# Editing a minibinder against a Gloeocapsa UPF0102 protein

The target is UPF0102 protein GLO73106DRAFT_00008350, from an unclassified Gloeocapsa.

Target sequence: MDSIGELGEKFVAQCLENKGWKILHHRWYCPWGEIDLIAYSQLLGDQIAFIEVKTRRKYNWDLNGLLAITPSKQAKLWKTAATFLSQYPELADHPCRFDVALVTYTPGYQFTLQEYLEAAFQ

Starting binder: MDIKTLLAYFKMKRGSRMSPSEIVRKVEAELAQIDTSTFNPEEQEHLREVRRLIEEQKELARRQ

Folding the sequences together gives this model.
Amino acid sequence: MDSIGELGEKFVAQCLENKGWKILHHRWYCPWGEIDLIAYSQLLGDQIAFIEVKTRRKYNWDLNGLLAITPSKQAKLWKTAATFLSQYPELADHPCRFDVALVTYTPGYQFTLQEYLEAAFQ
Amino acid sequence: MDIKTLLAYFKMKRGSRMSPSEIVRKVEAELAQIDTSTFNPEEQEHLREVRRLIEEQKELARRQ
């Protein structure tokens, strides 16, 4: 049974696929943490994106607070992404970035990609 | 963090907006926490590459 967060992640994955990205992994994890989506685009120069997906009910969100990733979470995501690349060396020299997606939903799980912030943090 | 992961981390940070001297500082701090005395040949190769990249970044920092 999928949680609302899992459904939001699948929605973002579909949005990315519609834009030509290939979804390499859903919920990739290691001891350091978890990355919601990992995606690849040959068209954008062999770009790897590590995507954090935030799923919230429509009209119950503050945009500035919802897109922020704490320094502690950023550090965990960096260690997790580095671990991923250490295990997939064929991808290790591709450009990579961290993106944040905000998804909102209404009753009946009608999803909207409200914001997509490319390279949200370093 | 093990040496293989530190190498991947270093390569990721080189693609970021972080300055060469800040990259070196962070990588050297992580490297100092790794016990290298029992490294196998693969780990030794990763260590050599990390050290090479450190020297490369230090040279870039001196040119700025």

All structures and changes in binding described here are computed predictions, not measurements.

## Design 1: K11P

K11, in the binder's first helix, forms a salt bridge with target D93. Replacing it with proline is predicted to destabilize the complex, and no reliable pose emerges. Proline removes the charge and a backbone hydrogen-bond donor, so it probably disrupts the helix too. The starting binder remains the incumbent, the best design so far.

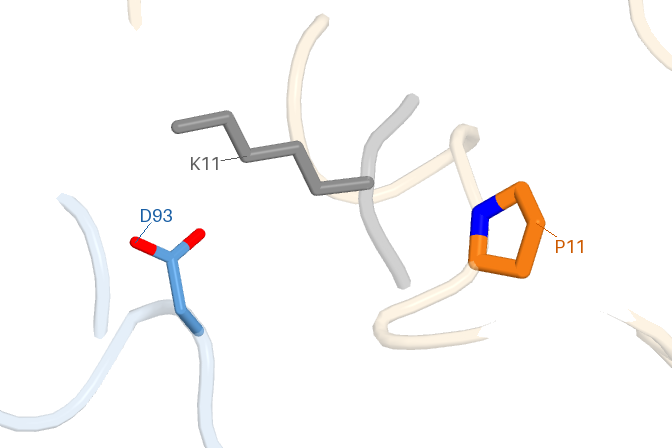
K11P overlaid on the earlier pose near target D93, with the old side chain gray, the new one orange and target residues blue. Each close-up shows one of several predicted models, with close polar atoms joined by dashes; the text counts only contacts that most of the models share.

## Design 2: A8I+Y9F

Also in helix 1, A8 rests against target A82, L85 and S86, and Y9 against A82. Predicted stability is essentially unchanged, so neither edit is kept. I8 retains alanine's partners, while F9 shifts to target W78. Elsewhere the K11 salt bridge disappears, along with K4's packing on target S86 and M12's on A81. These losses may offset the added hydrophobic contact.

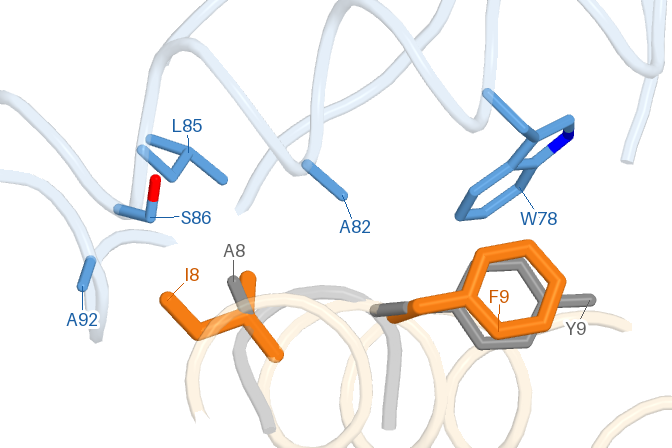
A8I+Y9F with target W78, A82, L85, S86 and A92.

## Design 3: K4L+S16D

Binder K4, early in helix 1, lies against target S86 and hydrogen-bonds to its backbone. S16, in the following loop, grazes target Q122. The pair is predicted to destabilize the complex severely and is dropped. Leucine loses the side-chain donor and aspartate adds negative charge, but without a dependable pose neither can be singled out.

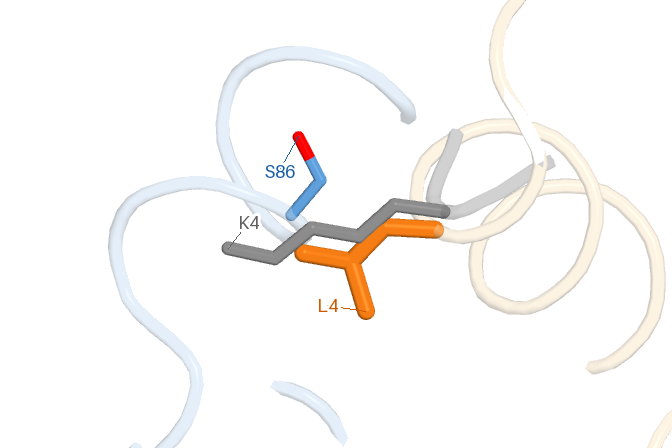
K4L beside target S86.

## Design 4: K4S+T5Y

Serine shortens binder K4, the partner of target S86, while tyrosine enlarges T5, which sits on A82 and T83 of the same target helix. A less stable complex is predicted, and the incumbent stays. The binding pose is uncertain. A large ring may fit poorly between the helices, though its effect is not isolated.

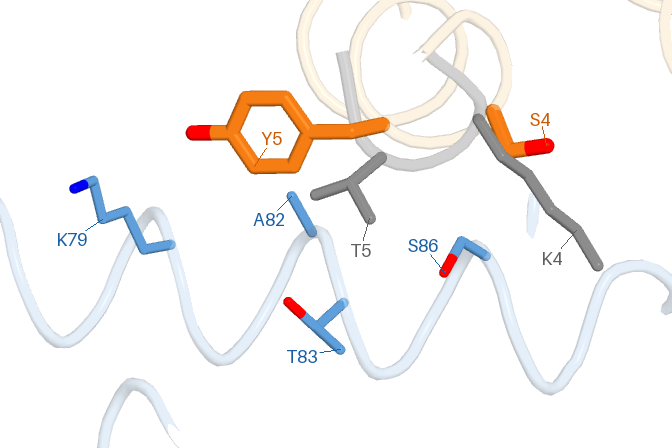
K4S+T5Y with target K79, A82, T83 and S86.

## Design 5: Y9W+K11G

Binder Y9 touches target A82, and K11 pairs with target D93. Together these edits are predicted to destabilize the complex strongly, and both are discarded. No trustworthy pose results. Glycine removes the salt bridge and tends to loosen helices, and tryptophan may be too bulky.

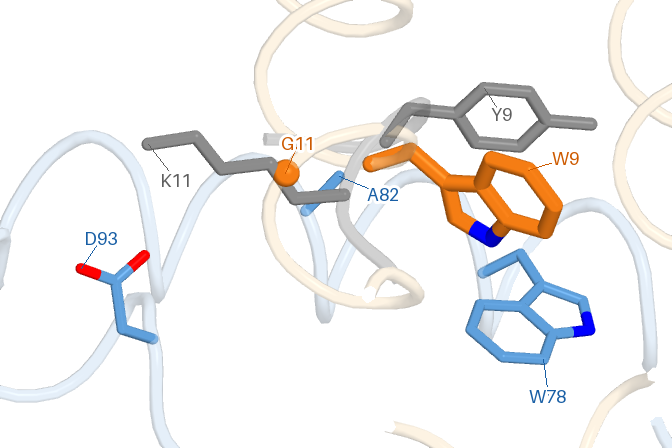
Y9W+K11G with target W78, A82 and D93.

## Design 6: T5L

Leucine alone replaces the binder threonine resting on target A82 and T83. The edit is predicted to destabilize the complex and is not kept. Although the pose is unresolved, the result suggests limited room here: leucine is more hydrophobic, but it also reaches farther from the backbone.

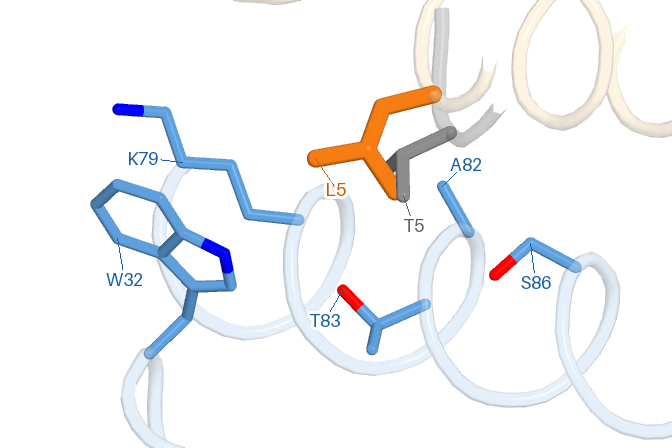
T5L with target W32, K79, A82, T83 and S86.

## Design 7: K11N+M12W

Next to K11 and its salt bridge to target D93, binder M12 fills a hydrophobic pocket. Target helix residues W78, A81, A82 and L85 line it, together with strand residues C96 and F98. Predicted stability falls, so the incumbent holds. With no reliable pose, both the lost charge and the rigid new ring are plausible causes.

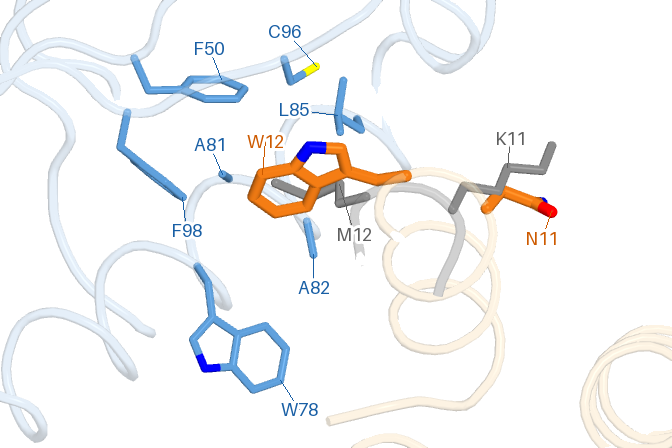
K11N+M12W with target F50, W78, A81, A82, L85, C96 and F98.

## Design 8: S16K

The binder's loop serine only brushes target Q122. Lysine here is predicted to destabilize the complex and is rejected. No clear pose explains why, although a long, charged side chain may be hard to accommodate at this edge.

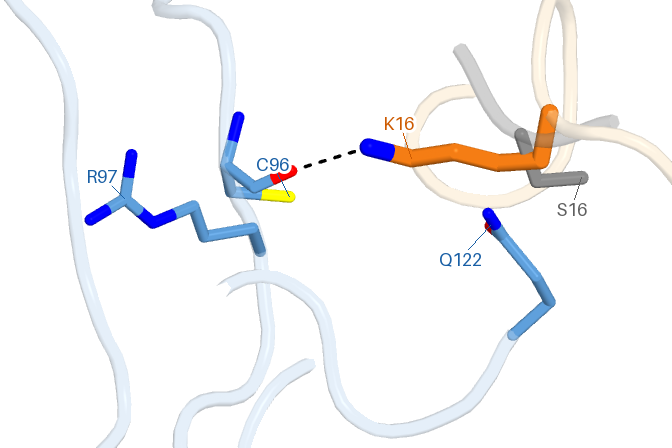
S16K with target C96, R97 and Q122.

## Design 9: Y9R+R17H

Binder Y9 contacts target A82, while R17, in the loop, leans on target Q122. The prediction is a sharply destabilized complex, and neither edit survives. The pose is uncertain. Placing a charge beside a nonpolar patch could be costly, but histidine may also contribute.

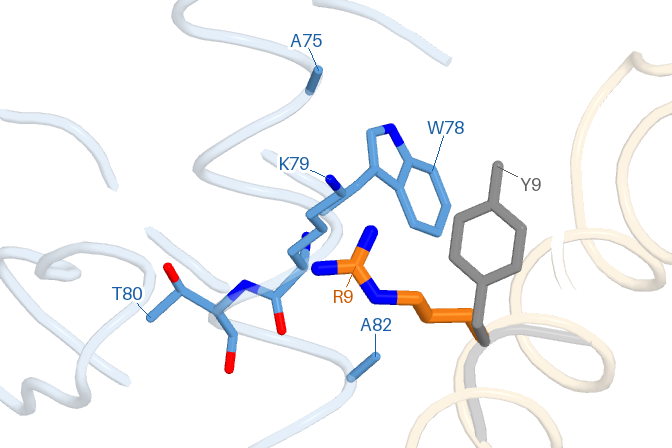
Y9R overlaid on the earlier pose, with target A75, W78, K79, T80 and A82.

## Design 10: K4P+A8S

Binder K4 hydrogen-bonds to the backbone of target S86, and A8 lies against A82, L85 and S86. Predicted stability stays about level, leaving the incumbent in place. P4 hardly reaches S86, and S8 loses L85 but makes its own hydrogen bond to the S86 backbone. That bond may stand in for lysine's, and proline is generally easier to tolerate near a helix's start.

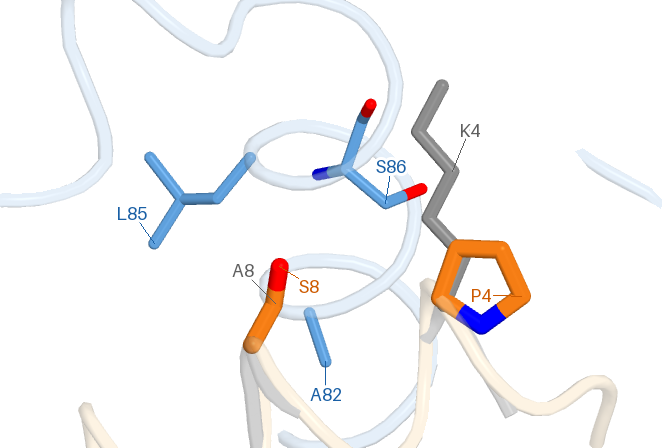
K4P+A8S with target A82, L85 and S86.

## Design 11: K4Y+S16H

Aromatic side chains replace binder K4, bonded to target S86, and S16, which skims target Q122. The pair is predicted to leave stability much as it was and is not adopted. Y4 loses the hydrogen bond and most contact with S86, whereas H16 meets target W78, C96 and Q122. A gain in the loop may balance a loss in the helix.

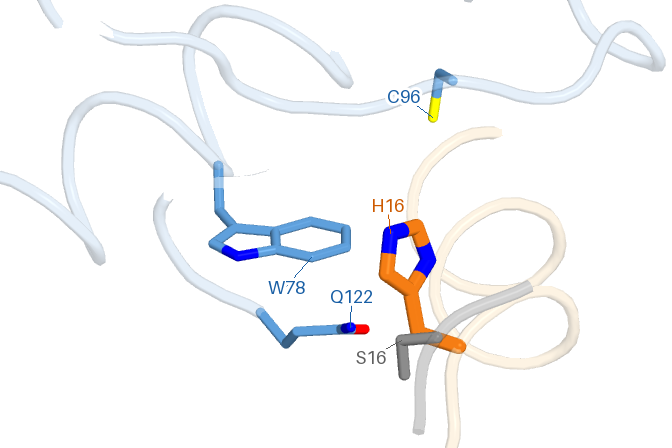
S16H with target W78, C96 and Q122.

## Design 12: M12W

This time the only edit is to the binder methionine in the pocket between target W78, L85 and F98. Tryptophan is predicted to destabilize the complex, so M12 stays. No dependable pose is found. The pocket probably accepts a flexible, unbranched chain more readily than a broad, rigid ring.

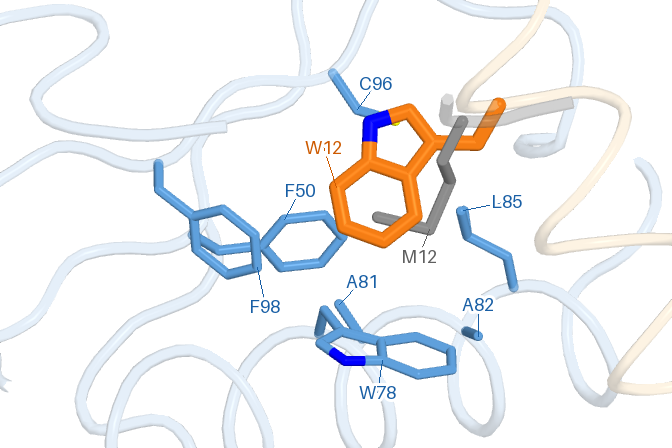
M12W with target F50, W78, A81, A82, L85, C96 and F98.

## Design 13: R17K+Q33K

Binder R17 rests on target Q122, while Q33, in helix 2, has no lasting target contact. No appreciable change in stability is predicted, and the incumbent continues. K17 only grazes Q122, K33 stays out of the interface, and binder Y9 picks up target W78. Arginine's packing appears to be dispensable.

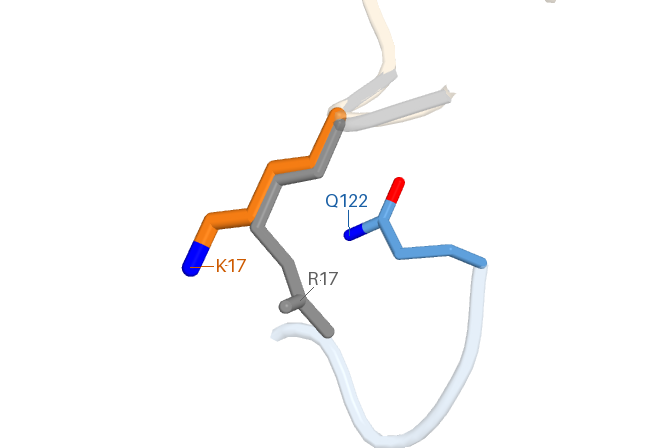
R17K beside target Q122.

## Design 14: K13M

Binder K13, in helix 1, lies against target W78. Methionine is predicted to stabilize the complex greatly, and this design becomes the incumbent. M13 keeps the W78 contact, and binder Y9 now joins it there. Methionine offers similar reach without the charge, which probably lets the binder cover the tryptophan ring without the cost of stripping water from an amine.

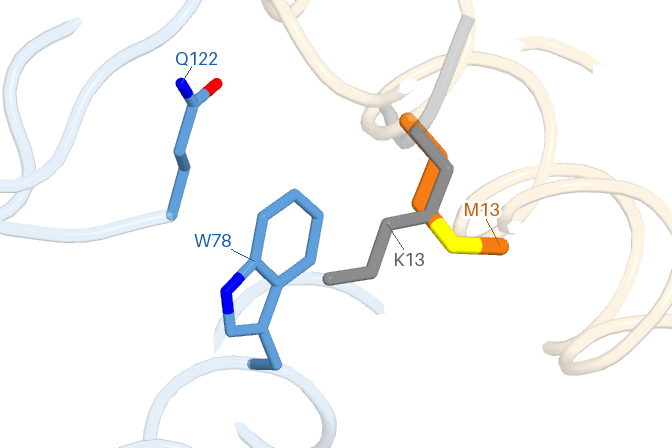
K13M with target W78 and Q122.

## Design 15: T5V+L53M

In the new incumbent, binder T5 contacts target A82 and T83 and hydrogen-bonds to S86. L53, in helix 3, makes no persistent target contact. The pair is predicted to stabilize the complex, and both edits join K13M in the incumbent. V5 gives up the hydrogen bond but keeps the packing, while M53 remains outside the interface. Valine is a nonpolar match for threonine's shape, which may suit this tight spot, but an indirect contribution from M53 cannot be excluded.

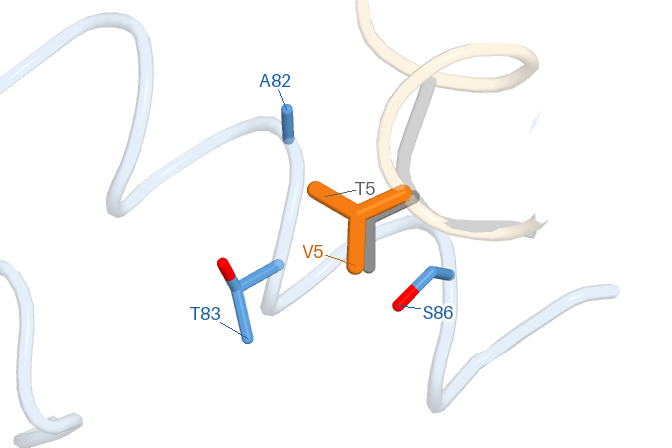
T5V with target A82, T83 and S86.

## Design 16: M1I+M12W

M1, at the binder's N-terminus, touches target K79, and M12 occupies the hydrophobic pocket. A large destabilization is predicted, and the incumbent is retained. The pose is unreliable. Tryptophan probably crowds the pocket, in keeping with its earlier results, while isoleucine's share is unknown.

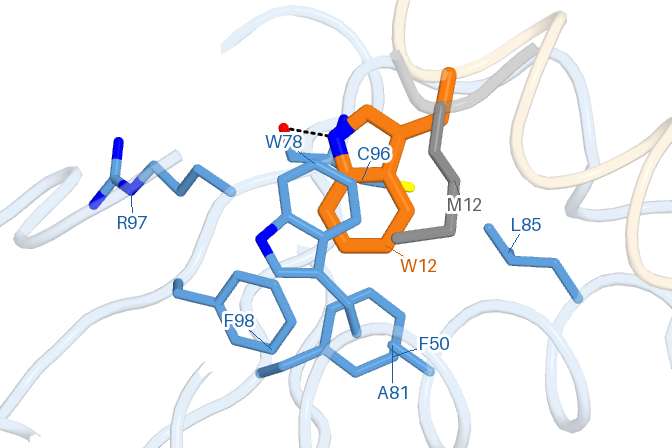
M12W with target F50, W78, A81, L85, C96, R97 and F98.

## Design 17: V5M+R17M

Binder V5 sits on target A82 and T83, and R17 now makes a backbone hydrogen bond with target Q122. The two methionines are predicted to destabilize the complex markedly and are dropped. M17 keeps the bond and adds packing on Q122, and binder K11 gains packing on target D93. M5 leaves T83 and spans target W32, K79 and A82, while a salt bridge from binder E30 to K79 is lost. The longer chain at position 5 may disturb that pairing, though the edits are not separated.

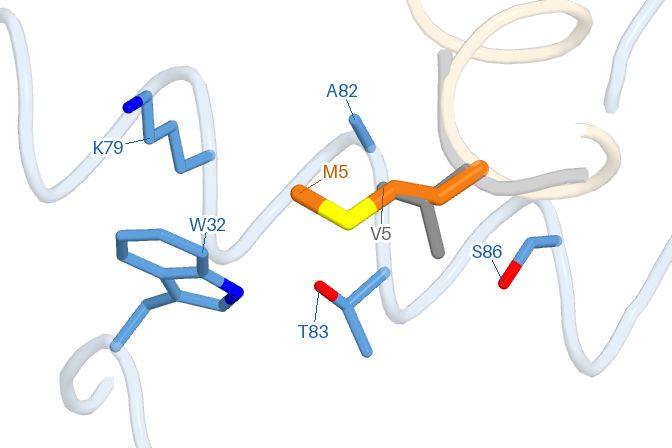
V5M with target W32, K79, A82, T83 and S86.

## Design 18: S16T+R17E

Binder S16 lightly touches target W78 and Q122, and R17 holds the backbone hydrogen bond with Q122. Predicted stability hardly moves, so the incumbent stands. T16 settles against both target residues, and E17 preserves the bond. A main-chain interaction can survive a charge reversal, which may explain the tolerance.

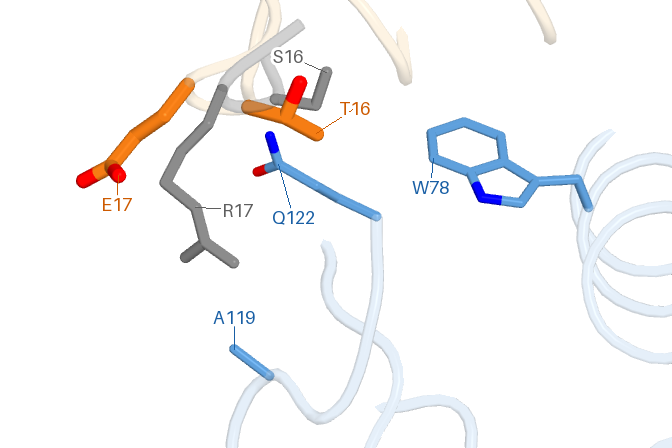
S16T+R17E with target W78, A119 and Q122.

## The final design

The best design overall is design 15, carrying T5V+K13M+L53M. It has a confidently modelled interface and is predicted to form a far more stable complex than the starting binder.

Final sequence: MDIKVLLAYFKMMRGSRMSPSEIVRKVEAELAQIDTSTFNPEEQEHLREVRRMIEEQKELARRQ

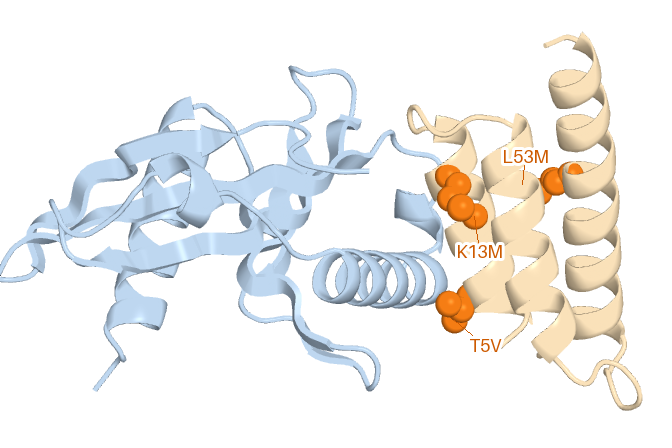
The final complex, with the target pale blue, the binder pale orange and side chains that differ from the start as orange spheres.

## What this target wants

The predictions favor a binder helix laid along the target helix from W78 to S86. Binder position 12 anchors it in the pocket reaching C96 and F98, where methionine is preferred to tryptophan. Position 13 gives the clearest gain when uncharged methionine covers target W78, alongside binder Y9 and M18. Position 5 favors a compact side chain such as valine, since every design with leucine, tyrosine or methionine there loses predicted stability.

Around this core, the favored design keeps binder K4 bonded to target S86, K11 paired with target D93, and E30 paired with target K79. The K4 and K11 interactions can each disappear without a net loss when other contacts change. Binder position 8 accepts alanine, isoleucine or serine in the combinations tried, and position 17 tolerates either charge.

The predictions argue against added bulk at binder positions 5 and 12, proline at 11 and lysine at 16. Glycine or asparagine at 11, tryptophan or arginine at 9 and aspartate at 16 also call for caution, though each appears only alongside another edit.